Nanobody variants against an Aha1-like domain

The surface this nanobody covers combines a helix bearing both charged and nonpolar side chains, aromatic residues on neighbouring strands, and several loops, including the chain's tail. It belongs to an Activator of Hsp90 ATPase homologue 1/2-like C-terminal domain-containing protein from the Bacteroidota/Chlorobiota group.

Target sequence: MSKTIIQDVLFKNTTPRELYDIYTDGKKHSIATGAPAEISPTEGSSYSAHSGYITGKNLQLIPDRLIVQSWRAQSWDAGDIDSTFIIYLEPIGSDVMLHAVHANVPDNAYDDIDAGWKKMYWEPFRLYLAGTPITKASM

Starting nanobody: QLQLVESGGGLVQAGGSMRLSCAASRNIDFVYLGWHRQAPGKQRELVAKILLNYTDYADSVKGRFTISRDNTKNTVYLQMNSLKVEDTAVYYCAAEAFSSDEFYWGQGTQVTVSS

The predicted pose of the binder on its target:
Amino acid sequence: MSKTIIQDVLFKNTTPRELYDIYTDGKKHSIATGAPAEISPTEGSSYSAHSGYITGKNLQLIPDRLIVQSWRAQSWDAGDIDSTFIIYLEPIGSDVMLHAVHANVPDNAYDDIDAGWKKMYWEPFRLYLAGTPITKASM
Amino acid sequence: QLQLVESGGGLVQAGGSMRLSCAASRNIDFVYLGWHRQAPGKQRELVAKILLNYTDYADSVKGRFTISRDNTKNTVYLQMNSLKVEDTAVYYCAAEAFSSDEFYWGQGTQVTVSS
């Protein structure tokens, strides 16, 4: 059985472009998360994050507004269907609400992946935006 | 909760090799995992850690020890090569899941390196 993660994350004093760029540009993604990522903001392109532990394809990209990716962990069996990860960005005055939907997440990884988005992405993204990025993925 | 059981310790001559195993009671895909050791009269120290594809090592073991895991067996390993008498200690497996604020420890396994 699989589950869907839904998160609504407020980012103060930023723009949809800043957040879109952090996620879709490999260098910014790598600095913000403290981990190597290879990402091009091109529909149909393959991407990797966390030194290849997470891989997938950019399925749909609307600049500054929408990111849709297939998403799988290195440990998943080759026969497992990829999950789908979606970000859409809603400007609210000088702020942005980041809406994340991660569908088809395995039950046995749901809690860890849900917490992982917060600990490995949204918290580090806030530090990056404040000019104090983490030095490497937390340990 | 997360239970950890170490195995593979014992007596080995200096210069030898040994592999420790740590079996986890659940999925470890998104779990901080590490090996620590405590020599007699000393504080417990981090030896190696792994998260996703990231590894890090204490300076004293770099190039000699390798941490790895097998997610299909929920098991983490410590391969110890070129062992020194100074490596004699009780080795503990440790874990922290993304969804938890608690650190979990195994009961430890003794490694004794004789000259």

All structures and binding effects here are computed, and only experiments could confirm them. Residues are numbered sequentially along each chain, without an antibody scheme. Each candidate is made from, and compared with, the parent, meaning the best design so far. Substitutions are always in the nanobody.

What does p.Asp29Arg do in CDR1, where the aspartate hydrogen-bonds to target Ser75 and, through its backbone, to target Tyr53? It is predicted to be very harmful. No reliable binding arrangement emerges, perhaps because a long, positive side chain cannot replace a short hydrogen-bond acceptor.

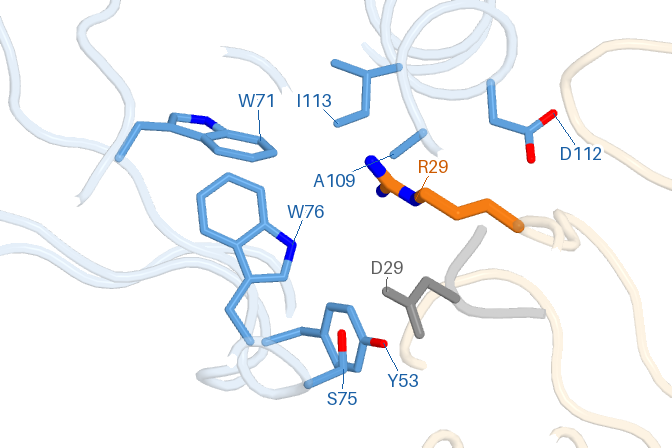
Overlay of p.Asp29Arg on the parent's pose, with the old side chain gray, the new one orange, and target residues including Tyr53 and Ser75 blue. These views use one predicted model apiece and draw its polar contacts as dashes; a bond that most other predictions lack is treated as absent in the text.

How does p.Tyr32Pro fare, replacing a CDR1 ring that rests against target Met139? This candidate is expected to be a much weaker binder. Its placement is uncertain, so contacts offer no explanation. Proline restricts the backbone, which may be costly in this particular parent.

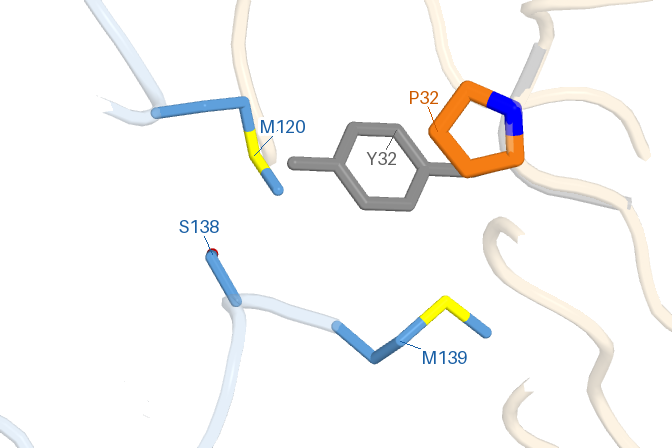
Overlay of p.Tyr32Pro on the parent's pose, near target Met120 and Met139.

What follows from pairing p.Phe30Val with p.Tyr54Val? In CDR1, Phe30 nestles among target Tyr53, Trp71, Ala109, Asp112 and Ile113. In CDR2, Tyr54 lies against target Ala35, His50 and Ala137 and hydrogen-bonds to that histidine. The pair is predicted to be very harmful, leaving no dependable model of the complex. Losing either ring could be responsible.

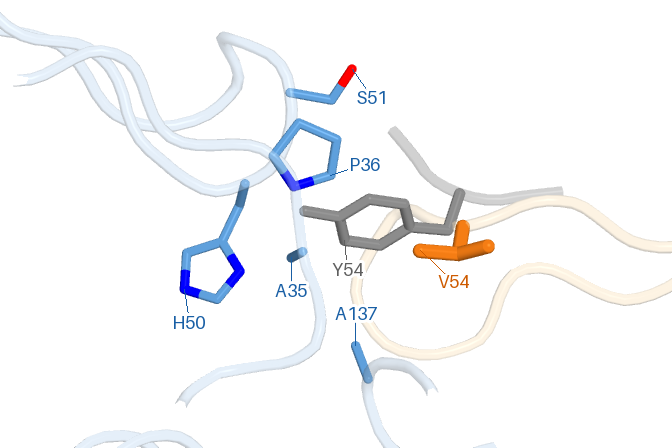
Overlay of p.Tyr54Val on the parent's pose, near target Ala35, His50 and Ala137.

What about p.Leu52Gln, at a CDR2 leucine that touches target His50 and Tyr53? A much weaker binder is expected. The glutamine cannot be placed reliably, but a polar amide is probably a poor match for rings that had a nonpolar neighbour.

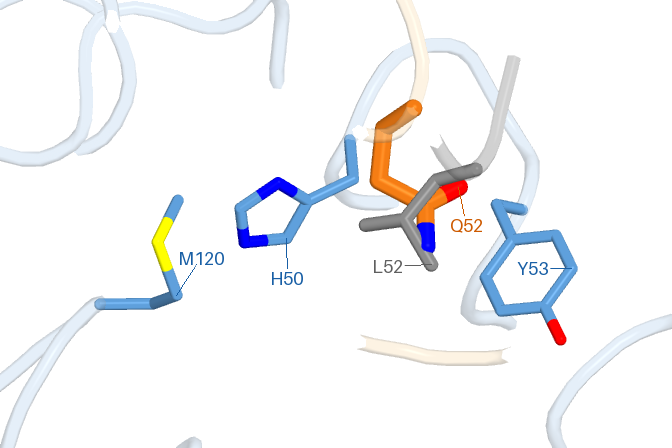
The p.Leu52Gln site with target His50, Tyr53 and Met120.

What does p.Phe30Val do alone, changing the ring that sits among target Tyr53, Trp71 and Ile113? It is predicted to be very harmful even with the nanobody's Tyr54 intact. No convincing complex results. Valine is nonpolar but short and branched, and likely cannot span the space between the target's strands and helix.

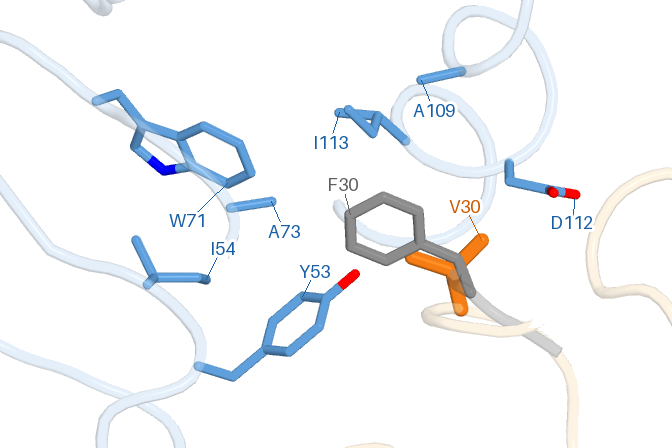
The p.Phe30Val site with target Tyr53, Trp71 and Ile113.

How do p.Phe30Met and p.Asn53Gln perform together? Besides the ring in that pocket, they replace a CDR2 asparagine that touches target Tyr53 and hydrogen-bonds to target Gln74 and the backbone of target Ser51. The candidate is expected to be a far weaker binder, and its position is unresolved. Methionine lacks a flat ring and glutamine may overshoot the hydrogen bonds, but their effects cannot be separated.

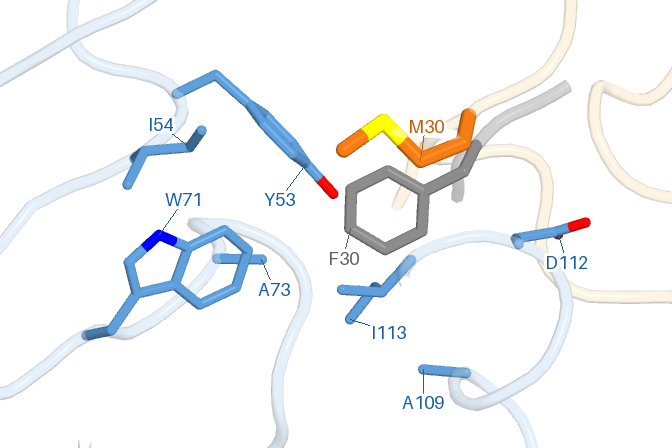
The p.Phe30Met site with target Tyr53, Trp71 and Ala109.

What happens when p.Phe30His, in the same pocket, accompanies p.Ser99Arg? Ser99 in CDR3 touches target Asp111 and hydrogen-bonds to target Asp112. The combination is predicted to be very harmful, with no trustworthy arrangement to inspect. Histidine may be too polar, or arginine too bulky despite the acids nearby.

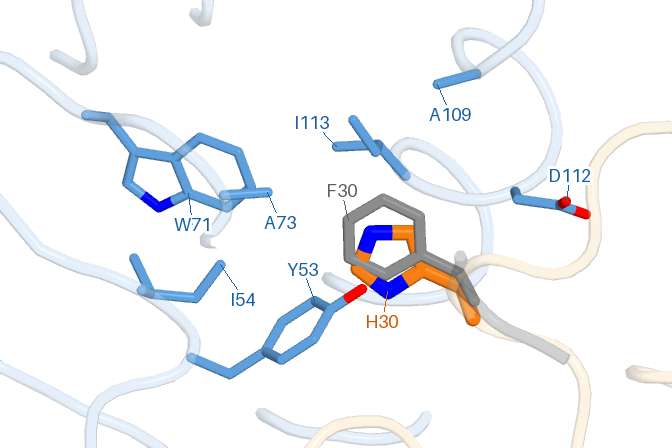
Overlay of p.Phe30His on the parent's pose, near target Tyr53, Trp71 and Asp112.

What is the effect of p.Leu33Val, at a CDR1 position with no steady hold on the target? It is predicted to be harmless but no improvement, so the parent stays. Valine makes no lasting contact either. Elsewhere, nanobody Asn27 meets target Asn108 and nanobody Phe30 reaches target Ile54, while nanobody Asp56 loses its salt bridge to target Lys136 and nanobody Ser99 its backbone hydrogen bond to target Asp112. These shifts may cancel out.

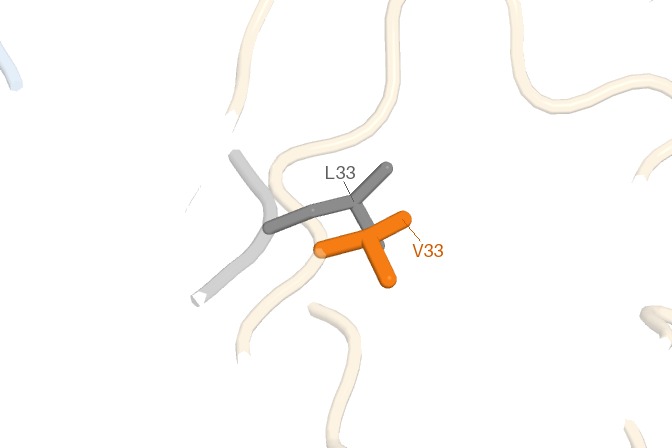
The p.Leu33Val site, with no target residue close enough to draw.

How does p.Asp29Trp fare, at the aspartate bonded to target Tyr53 and Ser75? The expectation is a much weaker binder, and no clear binding mode appears. Since arginine fares similarly, the position may need a small side chain, a hydrogen-bond acceptor, or both.

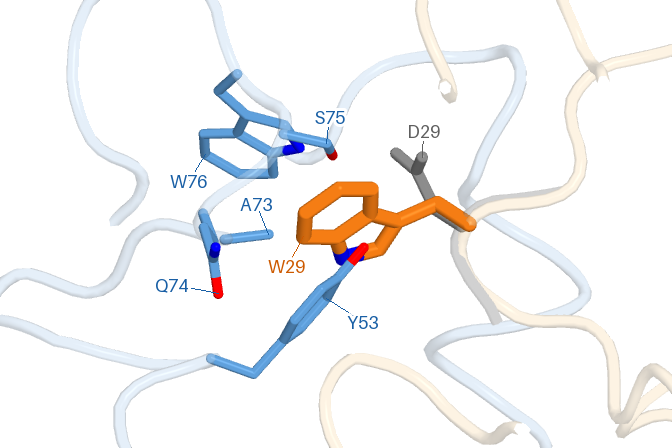
Overlay of p.Asp29Trp on the parent's pose, near target Tyr53, Ser75 and Trp76.

What does p.Tyr54Asp do, replacing the ring against target Ala35, His50 and Ala137? It is predicted to be helpful, and this candidate becomes the parent. The aspartate only grazes target Lys136 and Ala137, while nanobody Phe30 gains contact with target Ala73. A negative charge near the lysine may help, or the smaller residue may let the nanobody settle better. Such sparse contacts leave the cause open.

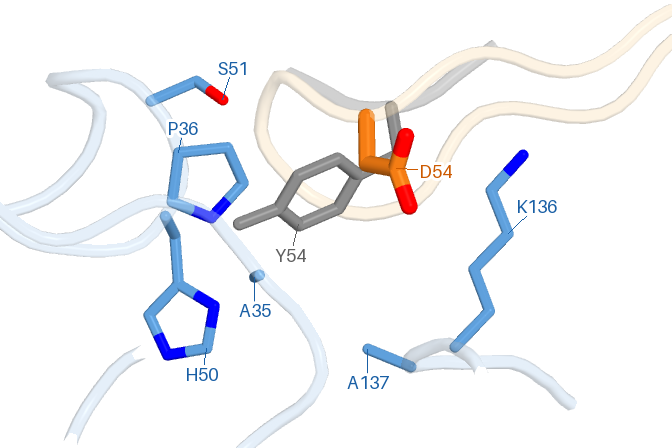
The p.Tyr54Asp site with target His50, Lys136 and Ala137.

What comes of combining p.Leu33Val with p.Ala97Leu? Leu33 has no regular target partner, and Ala97 in CDR3 just brushes target Asp112. The result is expected to be a stronger binder, and both substitutions carry forward. Neither new residue adds contact. Nanobody Asp54 now touches and hydrogen-bonds to target His50, and nanobody Asp29 settles against target Ser75, although target Asp112 loses its contact with nanobody Phe98 and a hydrogen bond from nanobody Ser99. The benefit seems indirect, perhaps through loop shape, and cannot be assigned to either substitution on this parent.

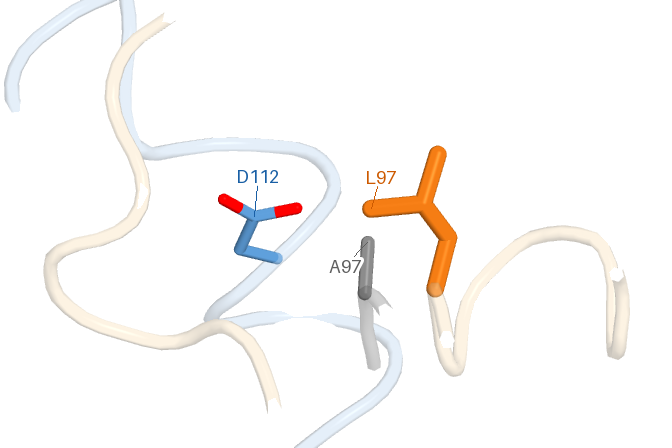
The p.Ala97Leu site with target Asp112.

How does this parent respond to p.Phe30Ala, at the ring surrounded by target Tyr53, Trp71, Ala73, Ala109, Asp112 and Ile113? The substitution is predicted to be very harmful. The complex becomes uncertain, plausibly because a methyl group leaves most of the pocket empty.

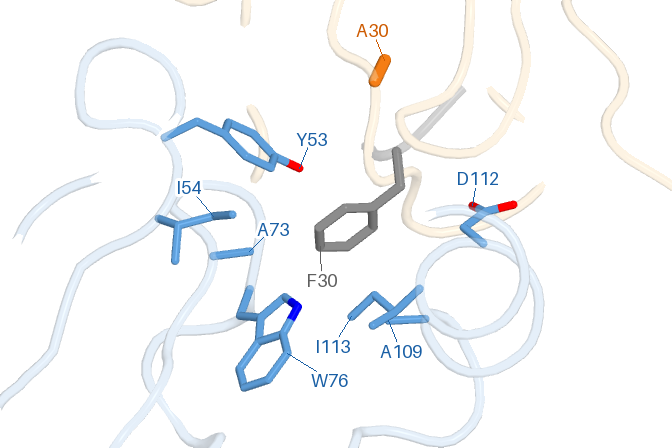
The p.Phe30Ala site with target Tyr53, Ala73 and Ile113.

What about p.Asp101Arg, at a CDR3 aspartate that forms a salt bridge with target Lys119? A weaker binder is expected, though the drop is less severe than with p.Phe30Ala. Arginine puts a positive charge close to the lysine, probably turning attraction into repulsion. Nanobody Asp54 also loses its snug fit against target His50.

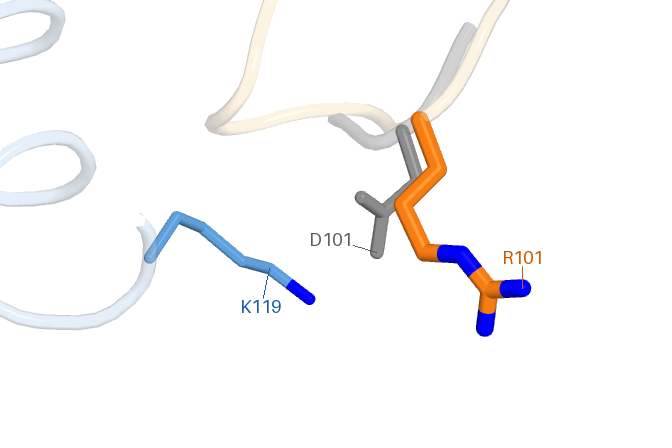
The p.Asp101Arg site with target Lys119.

What happens with p.Arg26Lys plus p.Phe30Val? Arg26 in CDR1 forms a salt bridge with target Asp112, and Phe30 fills the adjacent pocket. Together they are predicted to be very harmful, and no stable placement is found. Valine was enough to do this in the starting design, so little can be concluded about lysine, which keeps the charge.

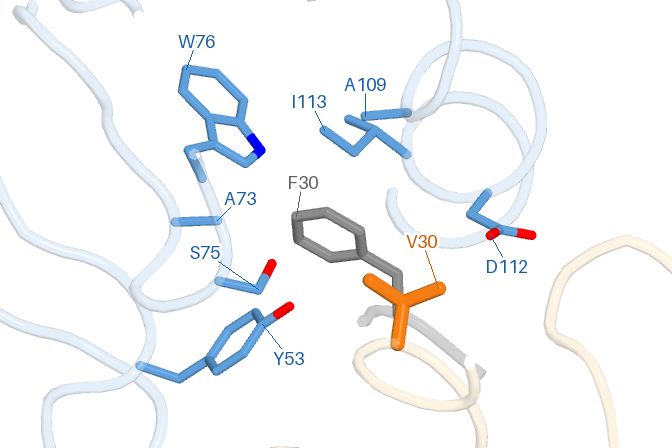
The p.Phe30Val site with target Tyr53, Ala73 and Asp112.

How do p.Tyr32Pro and p.Leu97Glu fare together, where Tyr32 rests on target Met139 and Leu97 skims target Asp112? The pair is predicted to be helpful, giving a new parent. Proline keeps only a faint touch on Met139, glutamate has no consistent partner, and nanobody Phe30 loses contact with Asp112. These contacts do not explain the gain. Proline alone was predicted to be very harmful earlier, so its effect apparently depends on its surroundings, which now differ at nanobody positions 33, 54 and 97.

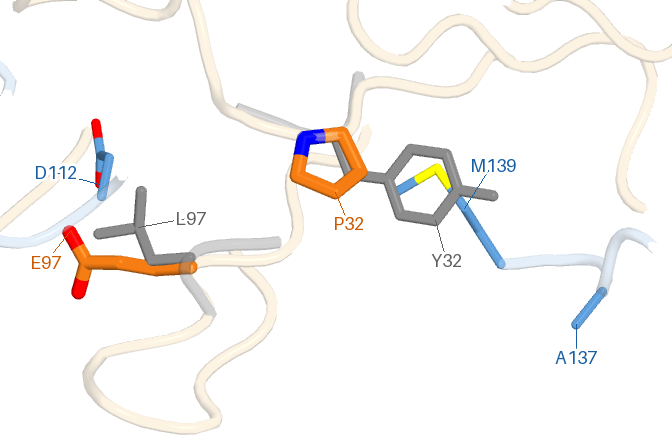
The p.Tyr32Pro and p.Leu97Glu sites with target Asp112, Ala137 and Met139.

What do p.Arg26Asn and p.Asp54Gln do? Arg26 pairs with target Asp112, while Asp54 touches target Ala35 and His50 and hydrogen-bonds to the latter. This candidate is expected to be a far weaker binder. Asparagine loses the salt bridge, and glutamine retains only Ala35. Nanobody Asp56 regains its bridge to target Lys136, but nanobody Asp29, Phe30 and Ser99 no longer lie against target Ser75, Tyr53 and Asp111, respectively. Either substitution, or both, may loosen the wider interface.

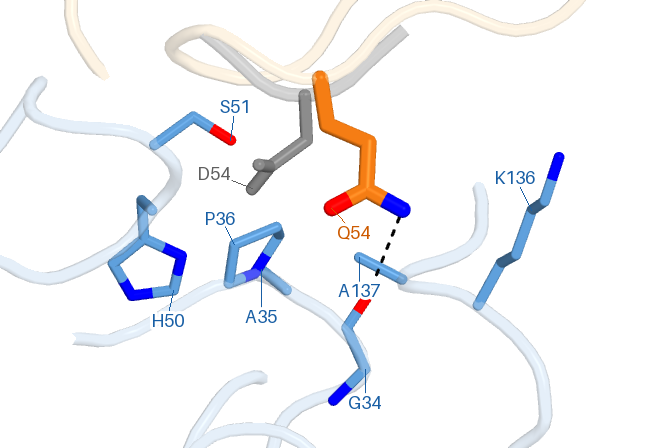
The p.Asp54Gln site with target Ala35, His50 and Lys136.

The best design overall carries p.Tyr32Pro, p.Leu33Val, p.Tyr54Asp and p.Ala97Glu relative to the start. It is expected to be a much stronger binder than the starting nanobody, and its interface is modelled with confidence.

Final nanobody: QLQLVESGGGLVQAGGSMRLSCAASRNIDFVPVGWHRQAPGKQRELVAKILLNDTDYADSVKGRFTISRDNTKNTVYLQMNSLKVEDTAVYYCAAEEFSSDEFYWGQGTQVTVSS

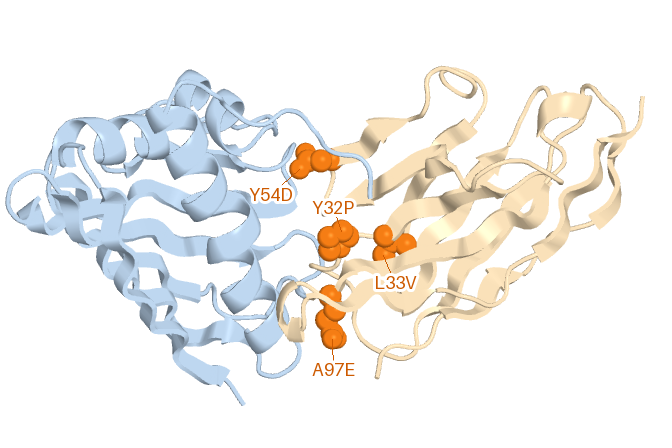
The whole final complex, with the target pale blue, the nanobody pale orange and side chains that differ from the start as orange spheres.

For this target, the predictions favor phenylalanine at nanobody position 30, filling the pocket lined by target Tyr53, Trp71, Ala73, Ala109 and Ile113. Around it, they favor a short hydrogen-bonding aspartate at 29 for target Ser75, a nonpolar leucine at 52 for target His50 and Tyr53, and aspartate over tyrosine at 54. An acid at 101 complements target Lys119. The best design also keeps Arg26 opposite target Asp112, Asn53 bonded to target Ser51 and Gln74, and Phe98 and Ser99 along the target's helix, although none of these is tested alone.

The predictions argue against shrinking nanobody position 30, putting bulky residues at 29, making 52 polar or placing a positive charge at 101. They favor Pro32, Val33 and Glu97 only in combination: these residues make little direct contact, and should not be assumed to help individually in another design.